Client: What is the target, and where does the binder sit?

Consultant: It is a transmembrane protein, possibly just one domain of it. The site combines a helix face with two loop regions, one at the C-terminus.

Client: Here is the target sequence: MPASASDVLDFWFAEAHAAHWFAASADFDGQIRAQFGGAVEDAANGRLDGWTATPSGWLALLILLDQFPRNLYRHDPRAWATDPAAQRVALSGLSRGDDRQLPAIRRVFAYLPLEHAENPALQRRSVELFEALRVEAPPGEVARFDNFLDYARGHRDVIERFGRFPHRNAVLGRASTADEMDYLARPGAGF

And the starting 63-residue minibinder: MISVEEAKERFQKDKKEVESGAEYSRSELKFLIAKFYFILTPENTGLTKEEVKEKIDFFEKYL

A model of the two together, with the target as the first chain:
Amino acid sequence: MPASASDVLDFWFAEAHAAHWFAASADFDGQIRAQFGGAVEDAANGRLDGWTATPSGWLALLILLDQFPRNLYRHDPRAWATDPAAQRVALSGLSRGDDRQLPAIRRVFAYLPLEHAENPALQRRSVELFEALRVEAPPGEVARFDNFLDYARGHRDVIERFGRFPHRNAVLGRASTADEMDYLARPGAGF
Amino acid sequence: MISVEEAKERFQKDKKEVESGAEYSRSELKFLIAKFYFILTPENTGLTKEEVKEKIDFFEKYL
Repeated sequence: MPASASDVLDFWFAEAHAAHWFAASADFDGQIRAQFGGAVEDAANGRLDGWTATPSGWLALLILLDQFPRNLYRHDPRAWATDPAAQRVALSGLSRGDDRQLPAIRRVFAYLPLEHAENPALQRRSVELFEALRVEAPPGEVARFDNFLDYARGHRDVIERFGRFPHRNAVLGRASTADEMDYLARPGAGF
Repeated sequence: MISVEEAKERFQKDKKEVESGAEYSRSELKFLIAKFYFILTPENTGLTKEEVKEKIDFFEKYL
């Protein structure tokens, strides 16, 4: 049976899986590959655009374009190959207000495609969206959403400084400038 | 994205650098704190929420 939009969302937002959103785990990556590898390929080839008919389907498609490739293709340009598609899909749903139909934690992943863009205007938009989201954070989760916003600001700052993400240079075969090499040597460099 | 074990090693390295007087801007420290909170969770470390907070709040002293 092909994976559905609800299958993607049930998997990604399962309580036990949140610990793996931002830390590499080979077992978690293997589960994604086994269950959703075909869906990732379908999304990359434009076969799942119908999922954008609903806000939940829109979000599931964003996860297939922006999140799962990062799990499947570590140290591989394919991790970022569908980022432009994720950005276009994100912007389209934002123009419809689709994010406003989602719980706060799910909105994070609707905005991450903009945070991942090597584009200053999209970075500014990302920070604005995370600022608004922080204002709306559930009372018991304020610190969590402060952290999401600080993370977004960190991405914005790198793009304002370099116009691109230097941590991707080696994988993409891009020569780093001296300033980028200095950045890469600092604690906390990269995402 | 790094593994939990890599993040633990990086935490100790960053802690030593901050203790040694390395200069960090407020935004750099906030970003570093956020990264550690996303990776060094109770589930990933086996620590309680309170223990994780105490560990990472080390960096907040330098804000």

Consultant: All structures and binding outcomes here are computational predictions, not measurements. The binder's second helix lies against target Asn147, Phe148, Asp150 and Tyr151. Its N-terminus meets target Phe22 to Ala24, while its first helix and the following loop approach target Arg186 and Pro187.

Client: What does the binder substitution p.Lys35Phe do?

Consultant: It is predicted to weaken binding sharply. Binder Lys35 rests on target Tyr151 and hydrogen-bonds to the backbone of Gly188 and Gly190. Phenylalanine cannot donate those bonds, which may be why no reliable complex emerges.

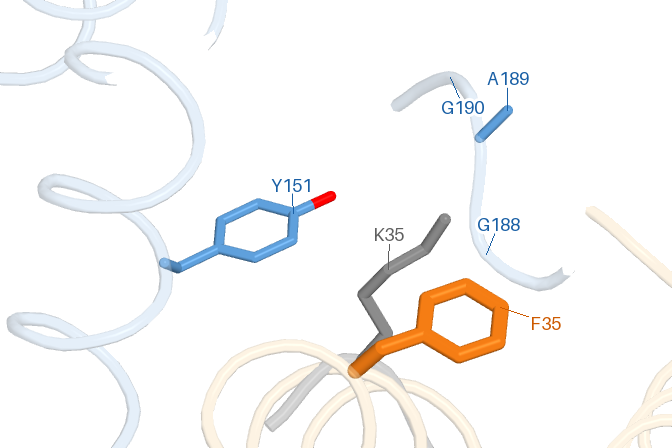
Binder p.Lys35Phe overlaid on the earlier pose, old side chain gray and new orange, with target Tyr151 and Gly188 to Gly190 in blue. These views use one predicted model apiece and draw its polar contacts as dashes; the text follows the consensus of the predictions, so the two can differ.

Client: And p.Lys30Ile with p.Phe31Ile?

Consultant: Predicted binding falls steeply. Binder Lys30 lies against target Asp150, and Phe31 against Tyr151, Gly154 and Phe191. The variant has no dependable pose. Losing either the charge or the broad ring could be responsible.

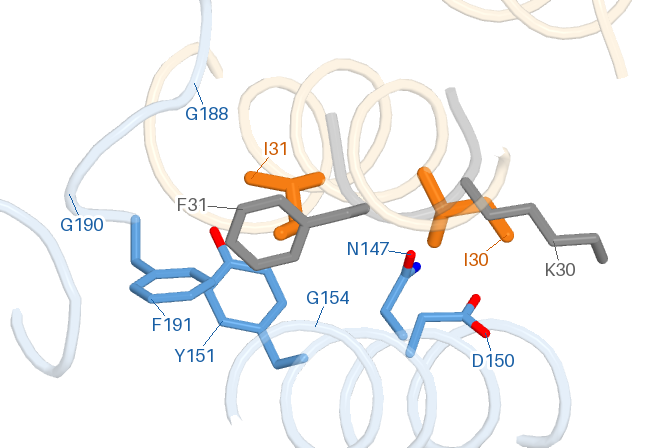
Binder p.Lys30Ile and p.Phe31Ile near target Asp150, Tyr151, Gly154 and Phe191.

Client: What about p.Lys35Tyr?

Consultant: This is also expected to weaken binding greatly, leaving the binder's placement uncertain. Tyrosine can donate a hydrogen bond, but a rigid ring probably cannot reach the target's glycine backbone as flexible lysine does.

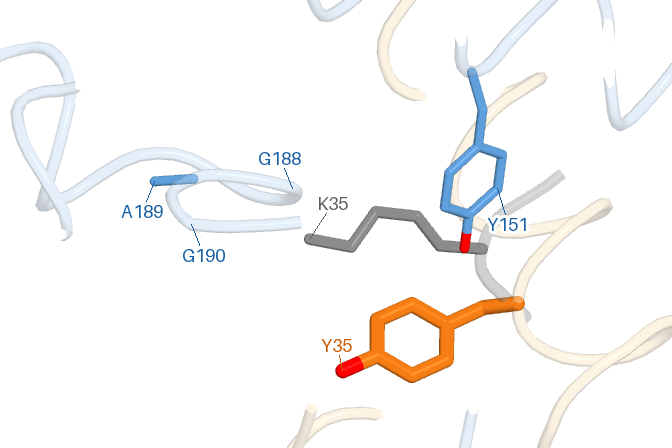
Binder p.Lys35Tyr beside target Tyr151 and Gly188 to Gly190.

Client: How do p.Asp14Glu and p.Glu23Gly fare together?

Consultant: They are predicted to weaken binding substantially. Binder position 14 loses its packing on target Pro187, while Gly23 keeps the backbone hydrogen bond to target Arg186. Glycine may loosen the loop, but the two effects cannot be separated.

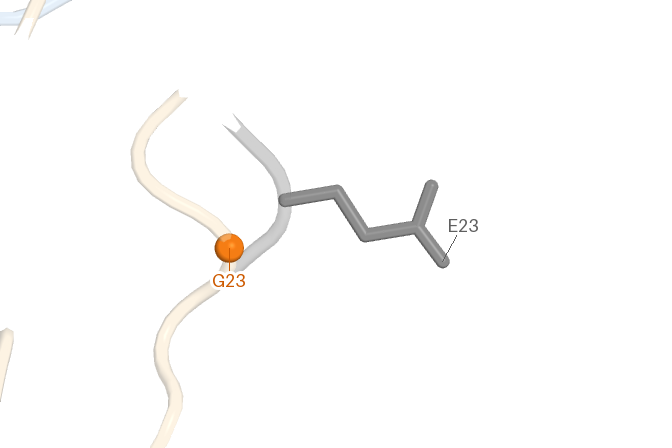
Binder p.Glu23Gly, with no target residue close enough to draw.

Client: And p.Ile39Phe plus p.Asn44Met?

Consultant: Modelled binding is far weaker. Binder Ile39 packs against target Ala23, and Asn44 hydrogen-bonds to the backbone of target Ala19. No convincing pose remains, perhaps because the ring crowds the loop or methionine cannot replace that bond.

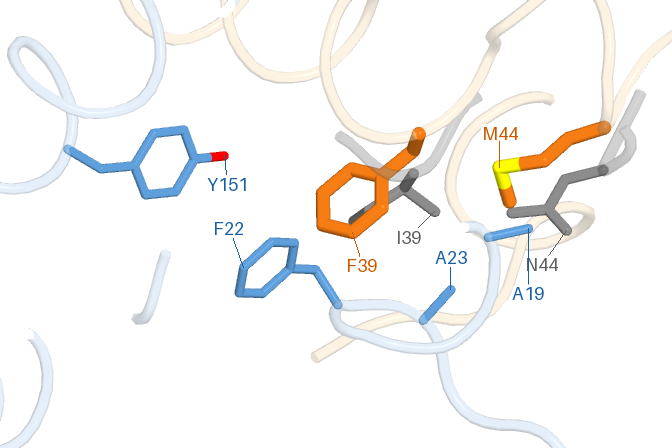
Binder p.Ile39Phe and p.Asn44Met near target Ala19, Phe22 and Ala23.

Client: What happens with p.Tyr24Asp?

Consultant: It is predicted to weaken binding severely. Binder Tyr24 leans on target Pro187, and with aspartate the complex cannot be modelled reliably. Aromatic rings pack well against proline, whereas a small carboxylate presumably offers too little nonpolar surface.

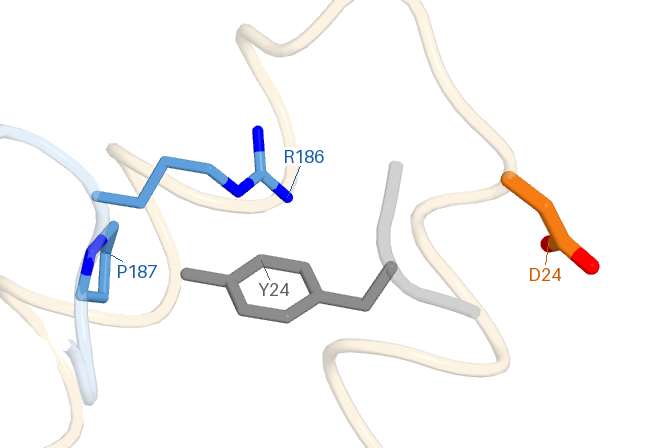
Binder p.Tyr24Asp overlaid on the earlier pose, beside target Arg186 and Pro187.

Client: And p.Asp14Tyr?

Consultant: Predicted binding is essentially unchanged. Tyrosine packs on target Pro187 as aspartate does, while binder Phe31 loses touch with target Gly154. The ring seems tolerated without adding anything, so the starting design remains the baseline.

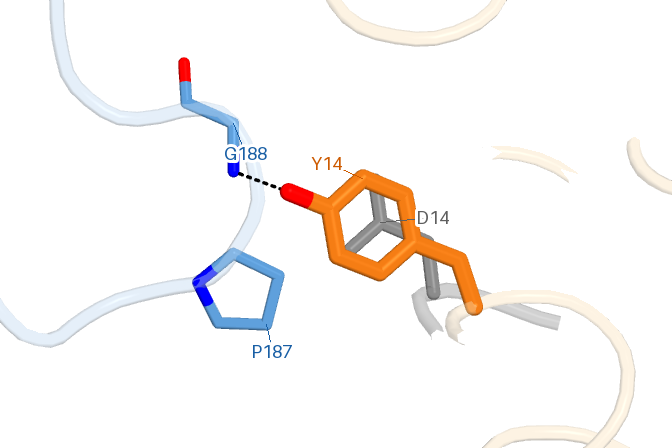
Binder p.Asp14Tyr beside target Pro187 and Gly188.

Client: What does p.Glu17Ala do?

Consultant: It is predicted to strengthen binding, and becomes the baseline. Binder Glu17 packs on target Pro187; alanine makes no lasting contact, and binder Tyr24 also leaves that proline. However, binder Met1 gains target Arg74, Tyr37 gains Arg144, and Arg10 hydrogen-bonds to the Ala189 backbone. Removing a charged group from beside the proline may let the binder settle better.

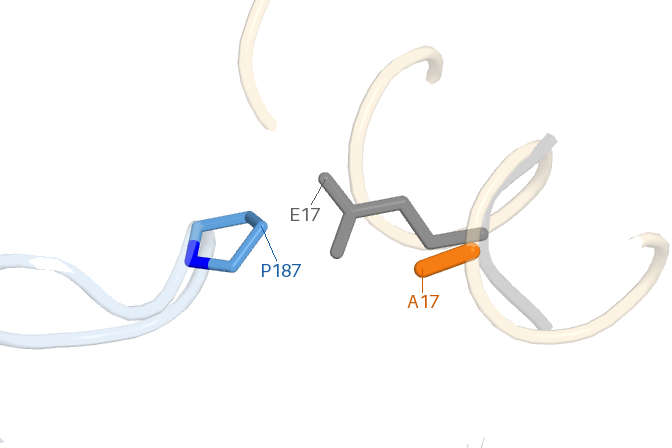
Binder p.Glu17Ala near target Pro187.

Client: With Ala17 in place, what about p.Lys30His?

Consultant: It is expected to weaken binding considerably. Histidine still touches target Asp150, but binder Lys35 loses Tyr151, and Arg10 and Asp14 lose contacts with the target's C-terminal loop. Shorter and mostly neutral, histidine is probably a poorer partner for aspartate.

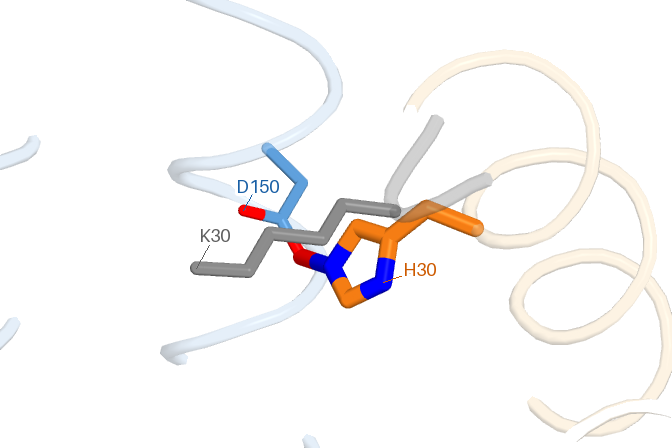
Binder p.Lys30His beside target Asp150.

Client: And p.Glu23Met with p.Tyr37Lys?

Consultant: The prediction is much weaker binding. Binder Met23 makes a backbone hydrogen bond to target Arg186, which Glu23 only grazes in this baseline. Lys37 keeps target Asn147 but loses Arg144, and binder Ala34 loses Asn147. Lysine near arginine could be repulsive, though neither substitution is isolated.

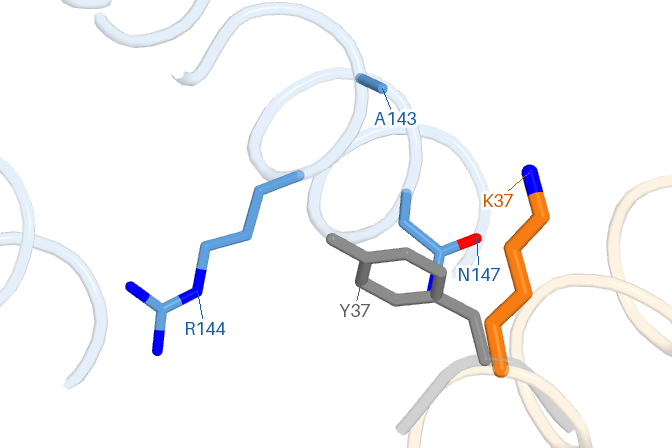
Binder p.Tyr37Lys near target Ala143, Arg144 and Asn147.

Client: How about p.Lys13Gln and p.Ala34Thr?

Consultant: Together they are predicted to weaken binding. Binder position 13 has no stable target contact either way, and Thr34 touches target Asn147 and Tyr151 as alanine does. Binder Met1, Arg10 and Asp14 lose contacts while Tyr24 and Glu28 gain some. Branched threonine may fit the helix less well, but that is uncertain.

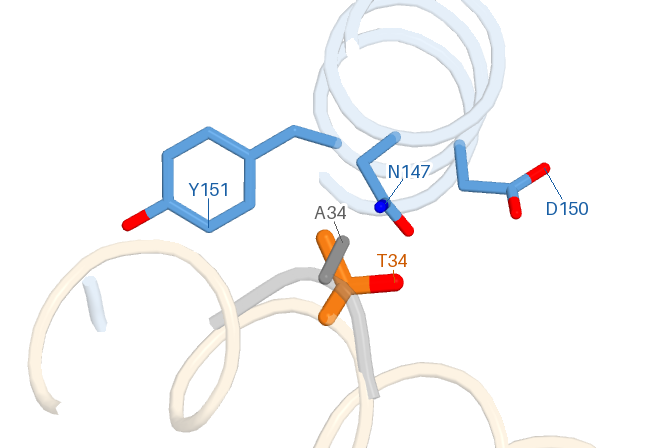
Binder p.Ala34Thr beside target Asn147, Asp150 and Tyr151.

Client: And p.Met1Gln with p.Lys13Phe?

Consultant: Predicted binding weakens here too. Binder Met1 packs on target Phe22, Ala23, Ala24 and Arg74, which glutamine merely brushes, and Phe13 finds no steady partner. Binder Lys35 gains hydrogen bonds, but Lys30 loses target Asp150. Losing methionine's nonpolar packing is a plausible, unproven cause.

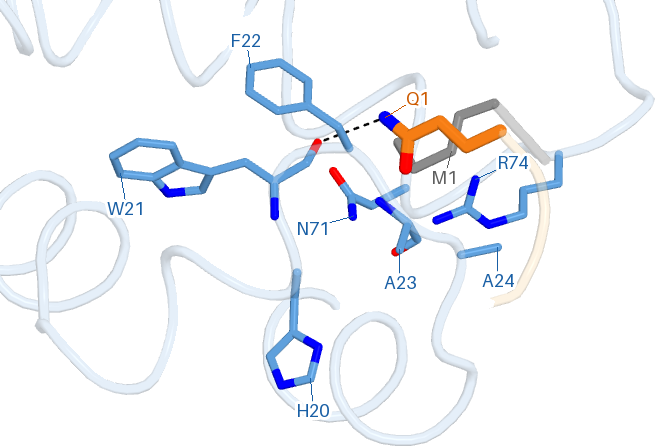
Binder p.Met1Gln near target Trp21 to Ala24 and Arg74.

Client: What comes of p.Leu32Glu and p.Ala34Ser?

Consultant: They are predicted to weaken binding drastically. Binder Leu32 skims target Gly188, and Ala34 sits against Asn147 and Tyr151. The variant yields no trustworthy pose. Both substitutions add polarity, and either might disturb packing along this helix.

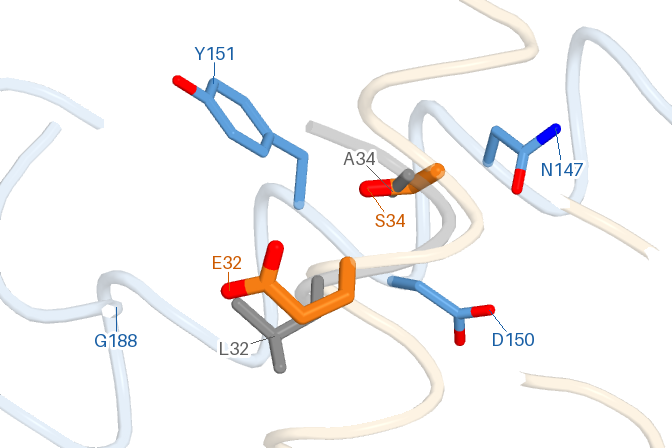
Binder p.Leu32Glu and p.Ala34Ser overlaid on the earlier pose, near target Asn147, Tyr151 and Gly188.

Client: And p.Phe38Tyr?

Consultant: Binding is computed to be far weaker. The ring keeps target Phe22, Asn147, Phe148 and Tyr151, and gains a hydrogen bond to the Phe148 backbone. Binder Lys30 also forms a salt bridge with target Asp150, but Lys35 loses Tyr151, and Arg10 and Asp14 lose loop contacts. Burying a hydroxyl in this aromatic pocket may cost more than the new bonds repay.

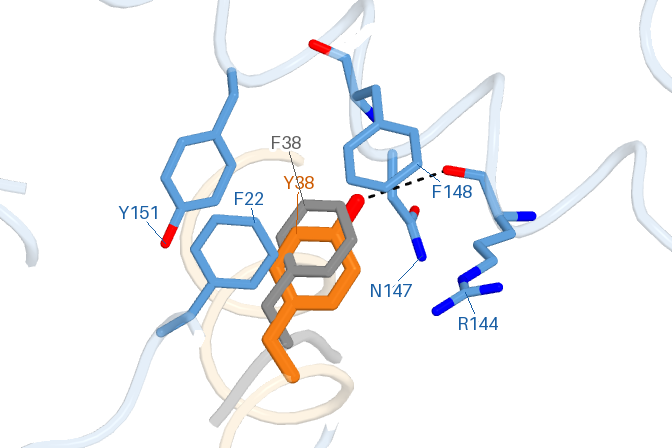
Binder p.Phe38Tyr among target Phe22, Asn147, Phe148 and Tyr151.

Client: What about p.Arg10Val with p.Asp14Phe?

Consultant: The pair is predicted to strengthen binding and is carried forward. Binder Arg10 and Asp14 give up hydrogen bonds to the backbone of target Ala189 and Gly188, and their replacements touch that loop only lightly. Meanwhile, binder Met1 gains a backbone hydrogen bond with target Phe191, and Tyr24 packs on Arg186 and bonds to the Pro187 backbone. The benefit may be indirect, and neither substitution can be credited alone.

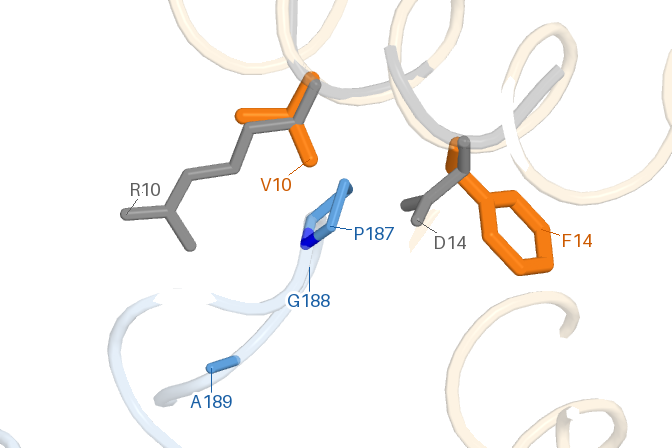
Binder p.Arg10Val and p.Asp14Phe near target Pro187 to Ala189.

Client: And p.Phe14His on that baseline?

Consultant: Expected binding stays about level, so Phe14 is kept. Histidine packs on target Pro187 and bonds to its backbone, and binder Val10 moves into firmer contact. But binder Glu23 and Tyr24 lose their hydrogen bonds to that loop, so gains and losses seem to cancel.

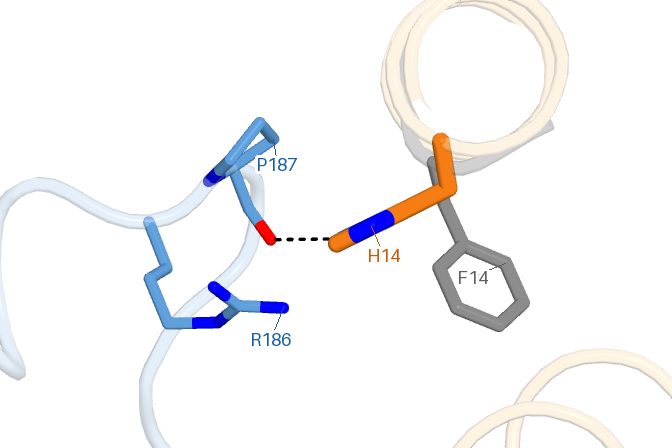
Binder p.Phe14His beside target Arg186 and Pro187.

Client: Which design is best overall?

Consultant: The one carrying p.Arg10Val, p.Asp14Phe and p.Glu17Ala. It is predicted to bind far more strongly than the start, with a confidently modelled interface.

Its sequence is: MISVEEAKEVFQKFKKAVESGAEYSRSELKFLIAKFYFILTPENTGLTKEEVKEKIDFFEKYL

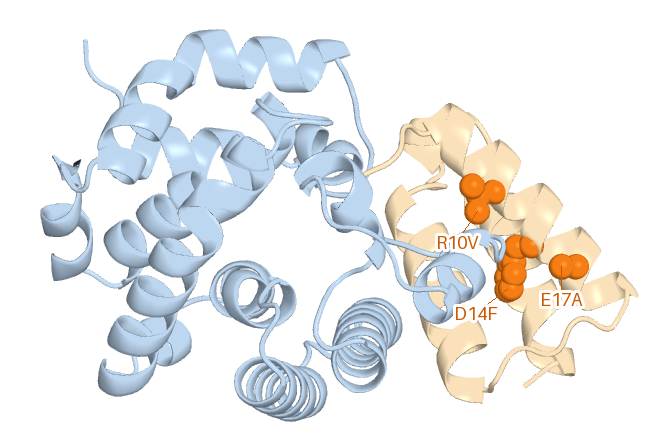
The final complex, target pale blue and binder pale orange, with side chains that differ from the start as orange spheres.

Client: So what does this target want from a binder?

Consultant: The predictions favor keeping the second helix intact: Lys30 beside target Asp150, flexible Lys35 reaching the Gly188 and Gly190 backbone, and Phe38 in the aromatic pocket. Binder Tyr24 suits the Pro187 loop, where Glu28 forms a salt bridge with target Arg186. Paired substitutions give less certain support for the binder's nonpolar Met1, Leu32 and Ile39, aromatic Phe31 and Tyr37, small Ala34 and hydrogen-bonding Asn44.

The room for change lies in the binder's first helix, where the predictions favor alanine at 17 and valine at 10 combined with phenylalanine or histidine at 14. They disfavor aromatic rings at 35, histidine at 30, aspartate at 24 and a hydroxyl on the ring at 38.